Side-chain changes in an antibody against an FMN-binding domain protein

The target, an FMN-binding domain protein from Segatella buccae, or possibly one domain of it: MKGIKYLAAASMVAAAVVFMSASDSSISQSGDTTVVNTTLIGKNIRGFKGQTPVKIFIKDNKVVKVEALDNKETPKFFNRAKAVLAEFSGKSVSKADKMKVDGVSGATYSSKALIENVQTGLKYYKEQAKK

The starting antibody Fv: VH: QVQLVQSGAEVKKPGASVKVSCKAFGYTFTDYAIHWVRQAPGQGLEWVGWIVPQPEPPRYAQKFQGRVTMTRDTSISTAYMELSRLRSDDTAVYYCARRGKNVNNVFESWGQGTMVTVSS VL: DIQMTQSPSSVSASVGDRVTIACQASQYIADRVNWYQQRPGKAPQLLIYKADNLESGVPSRFSGSGSGTDFTLTINSLQPEDFATYYCQQSLGVPTTFGGGTKLEIK

The predicted pose of the binder on its target:
């Protein structure tokens, strides 16, 4: 009977790997933390040179942190623009989704795109929670 | 109140250039981007591009890349759009628009429009 | 680019009627849809931003709804001044793009 239990566990692990591969661009779970990846849902949100996807880490309906993902933005401008991401940390999803965040002077394209990625991801998170 | 006042109508031949101005009133010009949107006669709205208030390059829709130049003169609160190598399908009303105070890429204020006619 | 498909392209209605105009995005745009009214010979005017927020000074007979890809503009109890062309706009992606318009005619 133990062998059947181990086979089922192995199958669940393989299914989890396939599932994570198939859903790596939108929403997933890591323990008690929900991770929203805006690569797919934000594919048309562009800074100056290209897309500015983020990962949003959510626990207990609060934003824990936001991480910028790889992009083609000019590093000087993008490093300044990243400062907007800190505005979301510690906020409830409902407040962060609606709050006004100003772009960064001298990095307007990159910072606006980052803000939009976050708020789009938070809106998506809220919509999935209703299911 | 926010007001955007545009230069007058232009008639051009194919291959020429046109430069449209947009003078801003009633707000701090250097706090808001200016967008340009055009509308061919009897047609819908098409975004041309935008210029941000910071010393950053403007950004253009792909179909206008290489033919459009957006500039501004902050000393007179005026934005400009220049379109070169004009063709008949560039005939349109060209609007400048300012984004909303609290929402990006939402056009709360519009200029009156500038008709640009390109004909042989 | 994000395509915005607006329907119908035209509608005939009478004063006092209720009209609904639909707009569909080619991909997920959250609530980043905005609605404009354009009277003949005039610049567009913002009615609704972020799907359901009424712009200041716009009559309450206008309302918006939707999220994701499907959005509607509703005009309750049409007034003579409401006969115009209406455009949806997605403001999530770059370039920002507009629907093809809905011409609302008196009949």
């Amino acid at each position: 009977m133990k062998g059947i239990k181990y086979l089922a566990a192995a199958s669940m692990v393989a299914a989890a790997v396939v599932f994570m591969s198939a859903s790596d661009s939108s929403i997933s779970q890591s323990g008690d933390t929900t991770v929203v990846n805006t690569t797919l849902i934000g594919k048309n949100i562009r800074g100056f040179k290209g897309q500015t996807p983020v990962k949003i880490f959510i626990k207990d309906n609060k934003v824990v942190k936001v991480e910028a993902l790889d992009n083609k933005e000019t590093p000087k401008f993008f490093n300044r623009a990243k400062a907007v991401l800190a505005e979301f940390s510690g906020k409830s999803v409902s407040k962060a989704d609606k709050m006004k965040v100003d772009g960064v002077s001298g990095a307007t394209y990159s910072s606006k795109a980052l803000i939009e990625n976050v708020q789009t991801g938070l809106k998506y998170y809220k919509e999935q929670a209703k299911k | 109140q926010v007001q955007l006042v545009q230069s007058g109508a232009e008639v051009k031949k194919p291959g020429a250039s046109v430069k449209v101005s947009c003078k801003a009133f009633g707000y701090t010009f250097t706090d808001y981007a200016i967008h340009w949107v055009r509308q061919a006669p009897g047609q819908g709205l098409e975004w041309v591009g935008w210029i941000v208030p910071q010393p950053e390059p403007p950004r253009y829709a792909q179909k206008f890349q290489g033919r459009v130049t957006m500039t501004r003169d902050t000393s007179i609160s005026t934005a400009y759009m220049e379109l070169s190598r004009l063709r008949s399908d560039d005939t349109a009303v060209y609007y400048c628009a300012r984004r909303g105070k609290n929402v990006n890429n939402v056009f709360e204020s519009w200029g009156q429009g500038t008709m640009v006619t390109v004909s042989s | 680019d994000i395509q915005m498909t607006q329907s119908p392209s035209s509608v005939s209605a009478s004063v006092g009627d209720r009209v609904t105009i639909a707009c569909q995005a080619s991909q997920y745009i959250a609530d980043r849809v905005n609605w404009y009214q354009q009277r003949p010979g005039k610049a567009p005017q913002l009615l609704i931003y972020k799907a359901d927020n009424l712009e200041s000074g716009v009559p309450s007979r206008f309302s918006g709804s939707g999220s994701g890809t499907d959005f509607t503009l509703t005009i309750n109890s049409l007034q003579p001044e409401d006969f115009a062309t209406y455009y949806c706009q997605q403001s999530l992606g770059v370039p920002t793009t507009f629907g093809g318009g809905t011409k609302l005619e008196i009949k």

The site combines target loops at L40–F48 and K100–A107 with helical residues from T108 to E127. Heavy CDR-H2 meets target T108 and Y109, while light CDR-L1 and CDR-L3 span the N44 loop and the helical face bearing E116, T120 and K123.

Antibody residues are marked heavy or light, and each chain is numbered sequentially. All structures and outcomes here come from computed predictions of the interface, not from measurements.

1. Problem: Is predicted binding preserved, improved, or reduced following heavy I51→F/P57→N? Solution: Greatly reduced, so the start remains the running best. Heavy P57 rests against target F48 and hydrogen-bonds through its backbone to Y109, while heavy I51 has no steady target contact. The mutant cannot be placed reliably. Losing the rigid proline may loosen the loop, but the bulky phenylalanine could also be responsible.

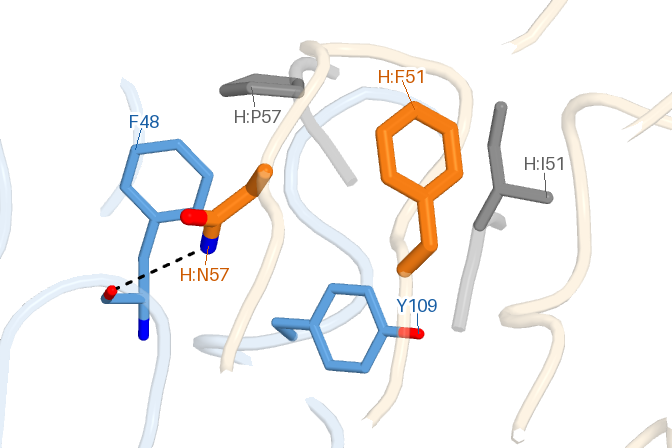
Heavy I51→F/P57→N with target F48 and Y109, showing old side chains in gray, new ones in orange and target residues in blue. Only one of the repeated predictions is pictured each time, with dashes for its possible hydrogen bonds; the discussion ignores those that don't recur across predictions.

2. Problem: If we swap in heavy I51→R/G100→P, does the antibody hold onto the target any differently? Solution: Yes, it is predicted to hold on better, and this mutant becomes the running best. Neither position steadily touches the target before or after. The pose shifts, and heavy Q54 loses its hydrogen bond to target T108. Proline might stiffen CDR-H3, but the contacts do not explain the gain or assign it to either change.

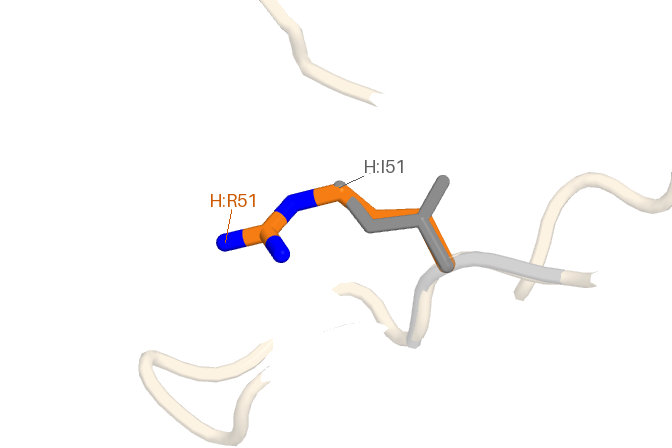
Heavy I51→R, with the old antibody laid onto the new pose and no target residue near enough to draw.

3. Problem: Might light D31→E be expected to bind more poorly? Solution: Yes, poorer binding is expected, and aspartate stays. Both acids at this CDR-L1 position lie against target K123 and near the like-charged D97. The unchanged contacts offer no explanation, though glutamate's extra methylene may fit less comfortably.

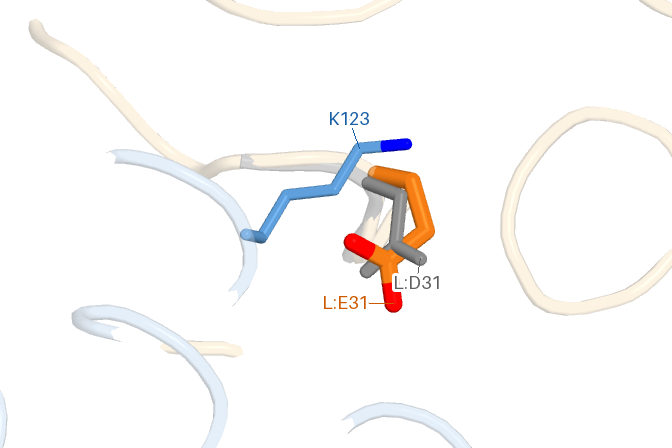
Light D31→E beside target K123.

4. Problem: Does heavy E56→K/P58→A preserve, improve, or reduce predicted binding? Solution: It reduces it sharply, and both changes are dropped. Heavy E56 lies along target G106 through Y109 and hydrogen-bonds to both the backbone and side chain of T108. Heavy P58 only grazes target Y109. The mutant yields no trustworthy pose. Lysine cannot accept hydrogen bonds as a carboxylate does, a plausible cause, although losing the proline may contribute.

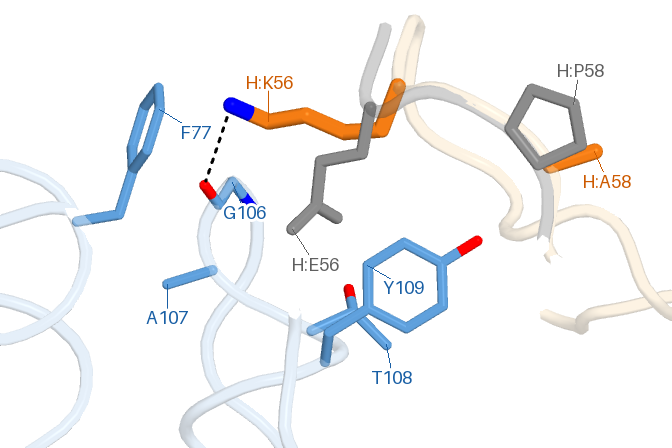
Heavy E56→K/P58→A with target F77 and G106 through Y109.

5. Problem: With light D31→N, does the antibody hold on any differently? Solution: Yes, its predicted hold weakens, so the running best stands. Asparagine still touches target K123 and removes the like-charge pairing with D97, yet it also gives up any charge attraction to that lysine. Since glutamate fares worse too, aspartate's combination of short reach and negative charge may matter.

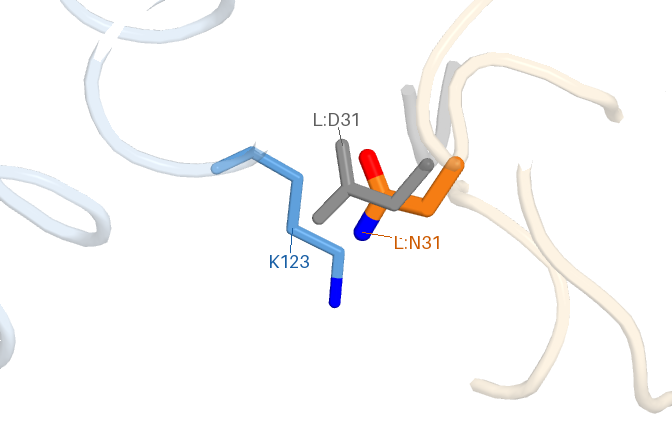
Light D31→N next to target K123.

6. Problem: Should we expect poorer binding from light R32→K? Solution: Yes, poorer binding is predicted, and arginine is retained. In CDR-L1, light R32 presses against target E116, forms a salt bridge with it and hydrogen-bonds to Q119. Lysine only brushes target E116, Q119 and T120. Positive charge alone seems insufficient without the reach or broad surface of arginine.

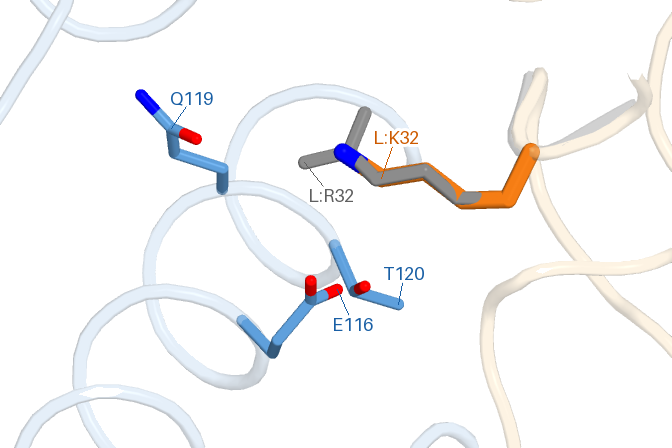
Light R32→K with target E116, Q119 and T120.

7. Problem: Is modelled binding preserved, improved, or reduced following heavy N102→Q/light D31→L? Solution: Greatly reduced, and neither change is kept. Beforehand, heavy N102 in CDR-H3 touches target K100, and light D31 touches target K123. Afterward there is no dependable pose to inspect. Leucine offers the lysine no polar partner, which fits the earlier preference for aspartate, but the longer heavy-chain amide may share the blame.

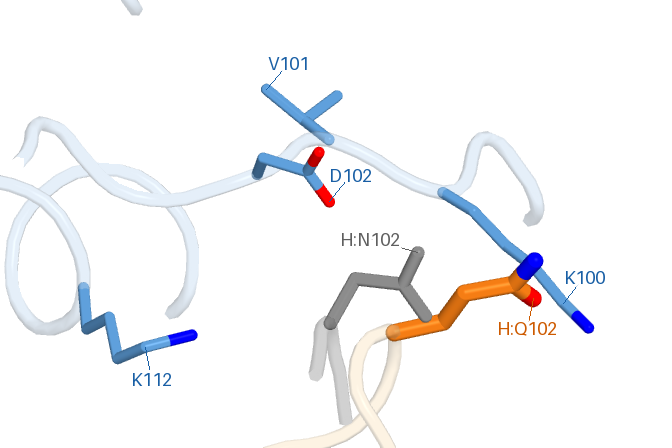
Heavy N102→Q, with the mutant laid onto the earlier pose beside target K100, V101, D102 and K112.

8. Problem: If we swap in heavy E56→R, does the hold on the target change? Solution: Yes, it is predicted to be far weaker, so glutamate stays. The pose shifts, and although arginine hydrogen-bonds to the backbone of target G106 and touches Y109, the bonds to T108 are gone. This isolated change supports the idea that the target needs a hydrogen-bond acceptor here. Exposed backbone NH groups at the start of a helix generally suit a carboxylate.

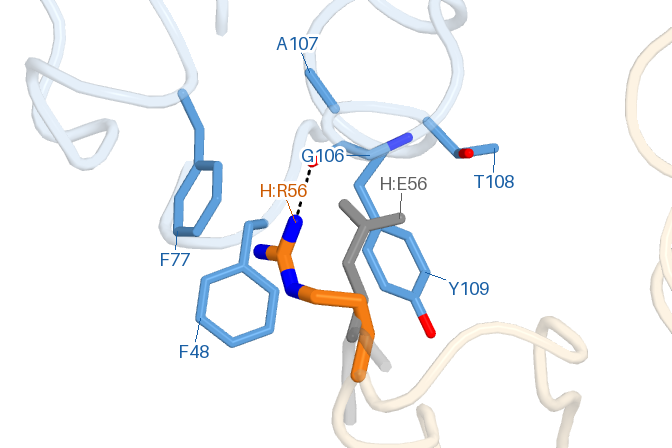
Heavy E56→R with target F48, F77 and G106 through Y109.

9. Problem: Might light R32→K/G93→S bind more poorly? Solution: Yes, weaker binding is expected, and the pair is set aside. Lysine keeps a hydrogen bond to target Q119 but loses the packing and salt bridge at E116. In CDR-L3, serine meets target N44 more fully than glycine does. However, light V94 loses its backbone bond to that residue, and light L92 leaves target T120. Lysine is unfavorable by itself, so serine's share is unclear.

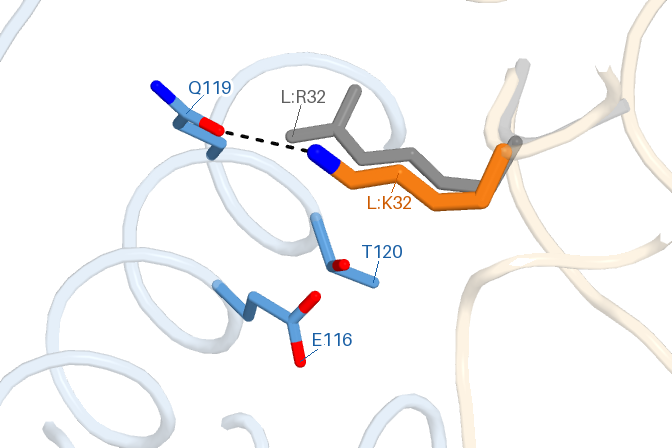
Light R32→K facing target E116, Q119 and T120.

10. Problem: Is predicted binding preserved, improved, or reduced following light V94→E? Solution: Improved, and the change joins the running best. This CDR-L3 position keeps its backbone-to-backbone hydrogen bond with target N44, while heavy E56 loses contact with target A107. No new contact explains the gain. Attraction between the glutamate and nearby target R46 is one possibility.

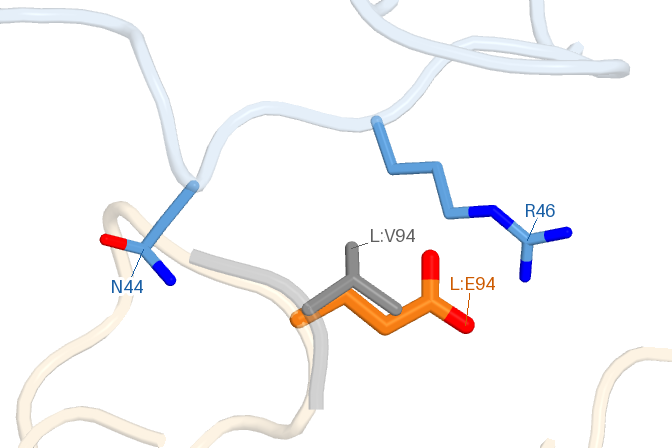
Light V94→E with target N44 and R46.

11. Problem: Does light D31→E/L92→F alter the antibody's hold? Solution: Yes, the predicted hold is much weaker, and the running best is unchanged. Light D31 now has a salt bridge to target K123, which glutamate loses while staying in contact. Light L92 fits against target I45, E116 and T120, whereas phenylalanine misses E116. Heavy E56 gains contact with target A107 and Y109, evidently without compensating. The ring may fit poorly, though light D31→E is already unfavorable alone.

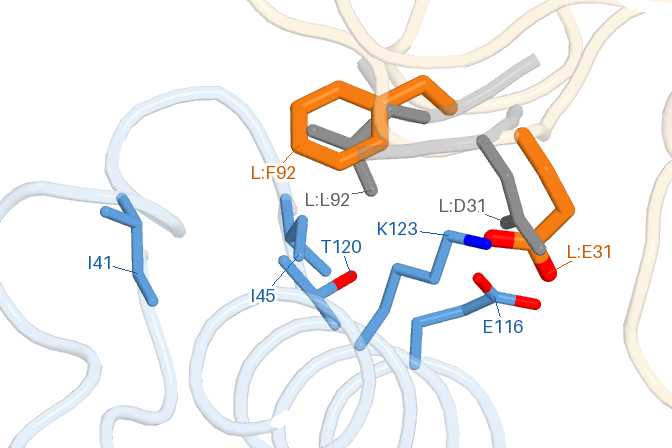
Light D31→E/L92→F with target I41, I45, E116, T120 and K123.

12. Problem: Might light Q27→Y/L92→Q be expected to bind more poorly? Solution: No, it is predicted to bind better and becomes the running best. At light position 27, tyrosine trades a hydrogen bond to target N44 for one to the L40 backbone, and lies against L40 and K43. Light Q92 gives up target T120 but keeps I45 and E116, adding a hydrogen bond to the I41 backbone that leucine's side chain cannot make. Elsewhere, light Y28 meets target T120, light E94 meets target R46, and heavy E56 bonds to the target G106 backbone. Both new side chains seem suited to exposed loop backbone, but their contributions cannot be separated.

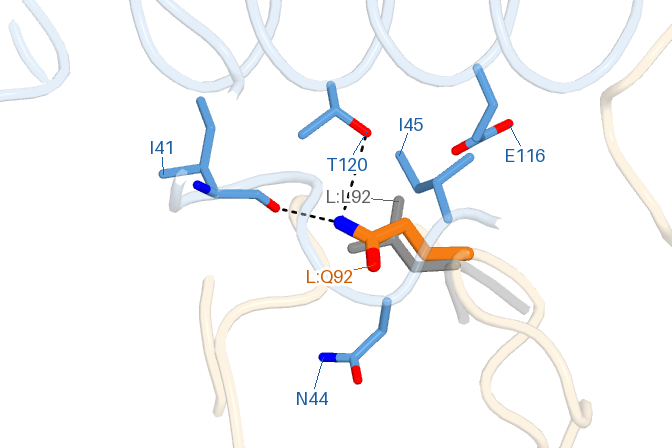
Light L92→Q with target I41, N44, I45, E116 and T120.

13. Problem: Does heavy R59→K/light R32→F preserve, improve, or reduce predicted binding? Solution: It roughly preserves it, and the pair is not adopted. Heavy K59 retains the contact with target Y109 and the bond to the G47 backbone, but exchanges the F48 bond for packing and sits near the like-charged R46. Light F32 loses arginine's polar bonds yet covers target E116, Q119 and T120. CDR-H3 gains contacts while heavy E56 and light Q92 lose some. Broad packing may substitute for the salt bridge, or the two changes may offset each other.

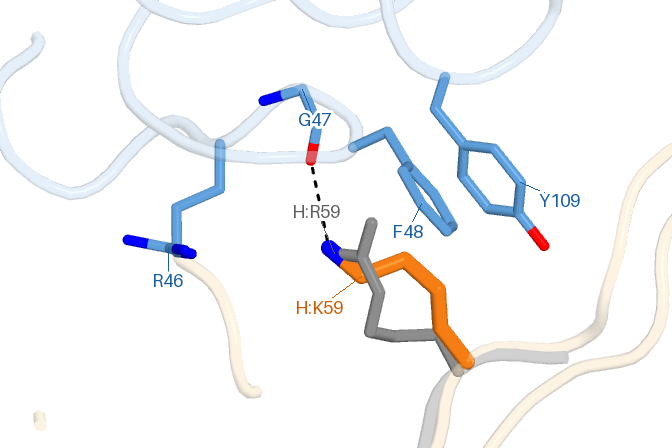
Heavy R59→K, with the old antibody laid onto the new pose beside target R46, G47, F48 and Y109.

14. Problem: If we swap in heavy E56→F/V103→Q, does the antibody hold on any differently? Solution: Yes, a weaker hold is predicted, and both changes are discarded. Phenylalanine touches target G106 but cannot reproduce glutamate's hydrogen bonds to G106 and T108. Heavy V103 nestles against target K112 and I115, whereas glutamine finds no steady contact. Either the polar loss or the nonpolar loss could account for the result.

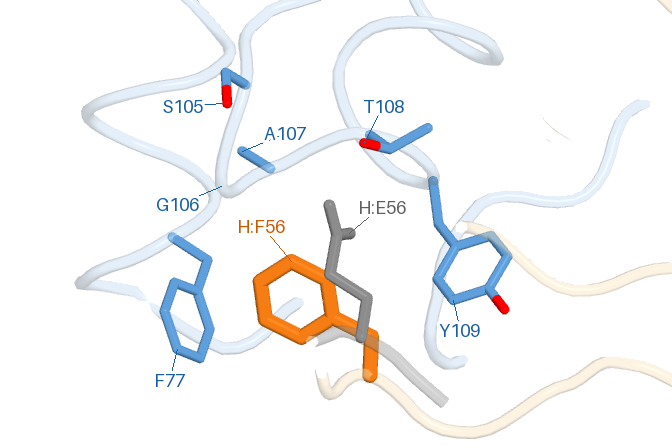
Heavy E56→F with target F77 and S105 through Y109.

15. Problem: Should heavy V103→I/light G93→A bind more poorly? Solution: No, similar binding is expected, and the running best stays. Isoleucine leaves target K112 and I115 and merely skims K100, while heavy N104 picks up target K112. Alanine contacts target N44 more fully than glycine. Meanwhile light Y27 stops packing against target L40, and light Q92 and E94 lose their bonds to the target backbone. The contacts do not readily explain why these losses cost so little.

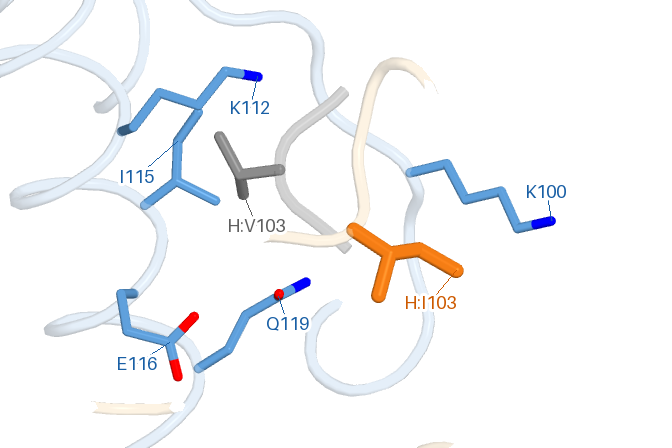
Heavy V103→I with target K100, K112, I115, E116 and Q119.

The overall best is mutant 12, which carries heavy I51→R/G100→P and light Q27→Y/L92→Q/V94→E. Its interface is modelled with confidence, and its predicted binding is far better than that of the start.

Its sequence: VH: QVQLVQSGAEVKKPGASVKVSCKAFGYTFTDYAIHWVRQAPGQGLEWVGWRVPQPEPPRYAQKFQGRVTMTRDTSISTAYMELSRLRSDDTAVYYCARRPKNVNNVFESWGQGTMVTVSS VL: DIQMTQSPSSVSASVGDRVTIACQASYYIADRVNWYQQRPGKAPQLLIYKADNLESGVPSRFSGSGSGTDFTLTINSLQPEDFATYYCQQSQGEPTTFGGGTKLEIK

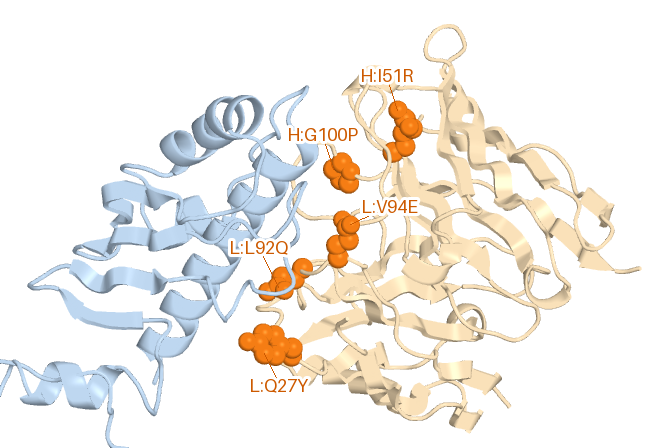
The final complex, with the target pale blue, the antibody pale orange and side chains that differ from the start as orange spheres.

What, then, does this target want? On the heavy chain, the predictions most clearly favor glutamate at 56, accepting hydrogen bonds around target T108. Beside it, heavy W50, P57 and R59 engage the target's F48 and Y109 patch. Heavy R51 and P100 are favored as a pair, apparently for indirect reasons.

On the light chain, the predictions favor a short acid at 31 against target K123, and glutamate at 94 near target R46. Light position 32 seems to need a broad side chain against target E116: arginine serves, and phenylalanine is tolerated alongside heavy K59. Light Y27 and Q92 together supply hydrogen bonds to the backbone of target L40 and I41. Light Y28 spans target I41, T120, Y124 and E127, although no mutant tests it.

The predictions argue against basic residues at heavy 56, lysine at light 32 and the tested replacements of light D31. Phenylalanine at heavy 51, heavy 56 or light 92 and loss of the CDR-H2 prolines also look unfavorable, with less certainty because each comes paired with another change.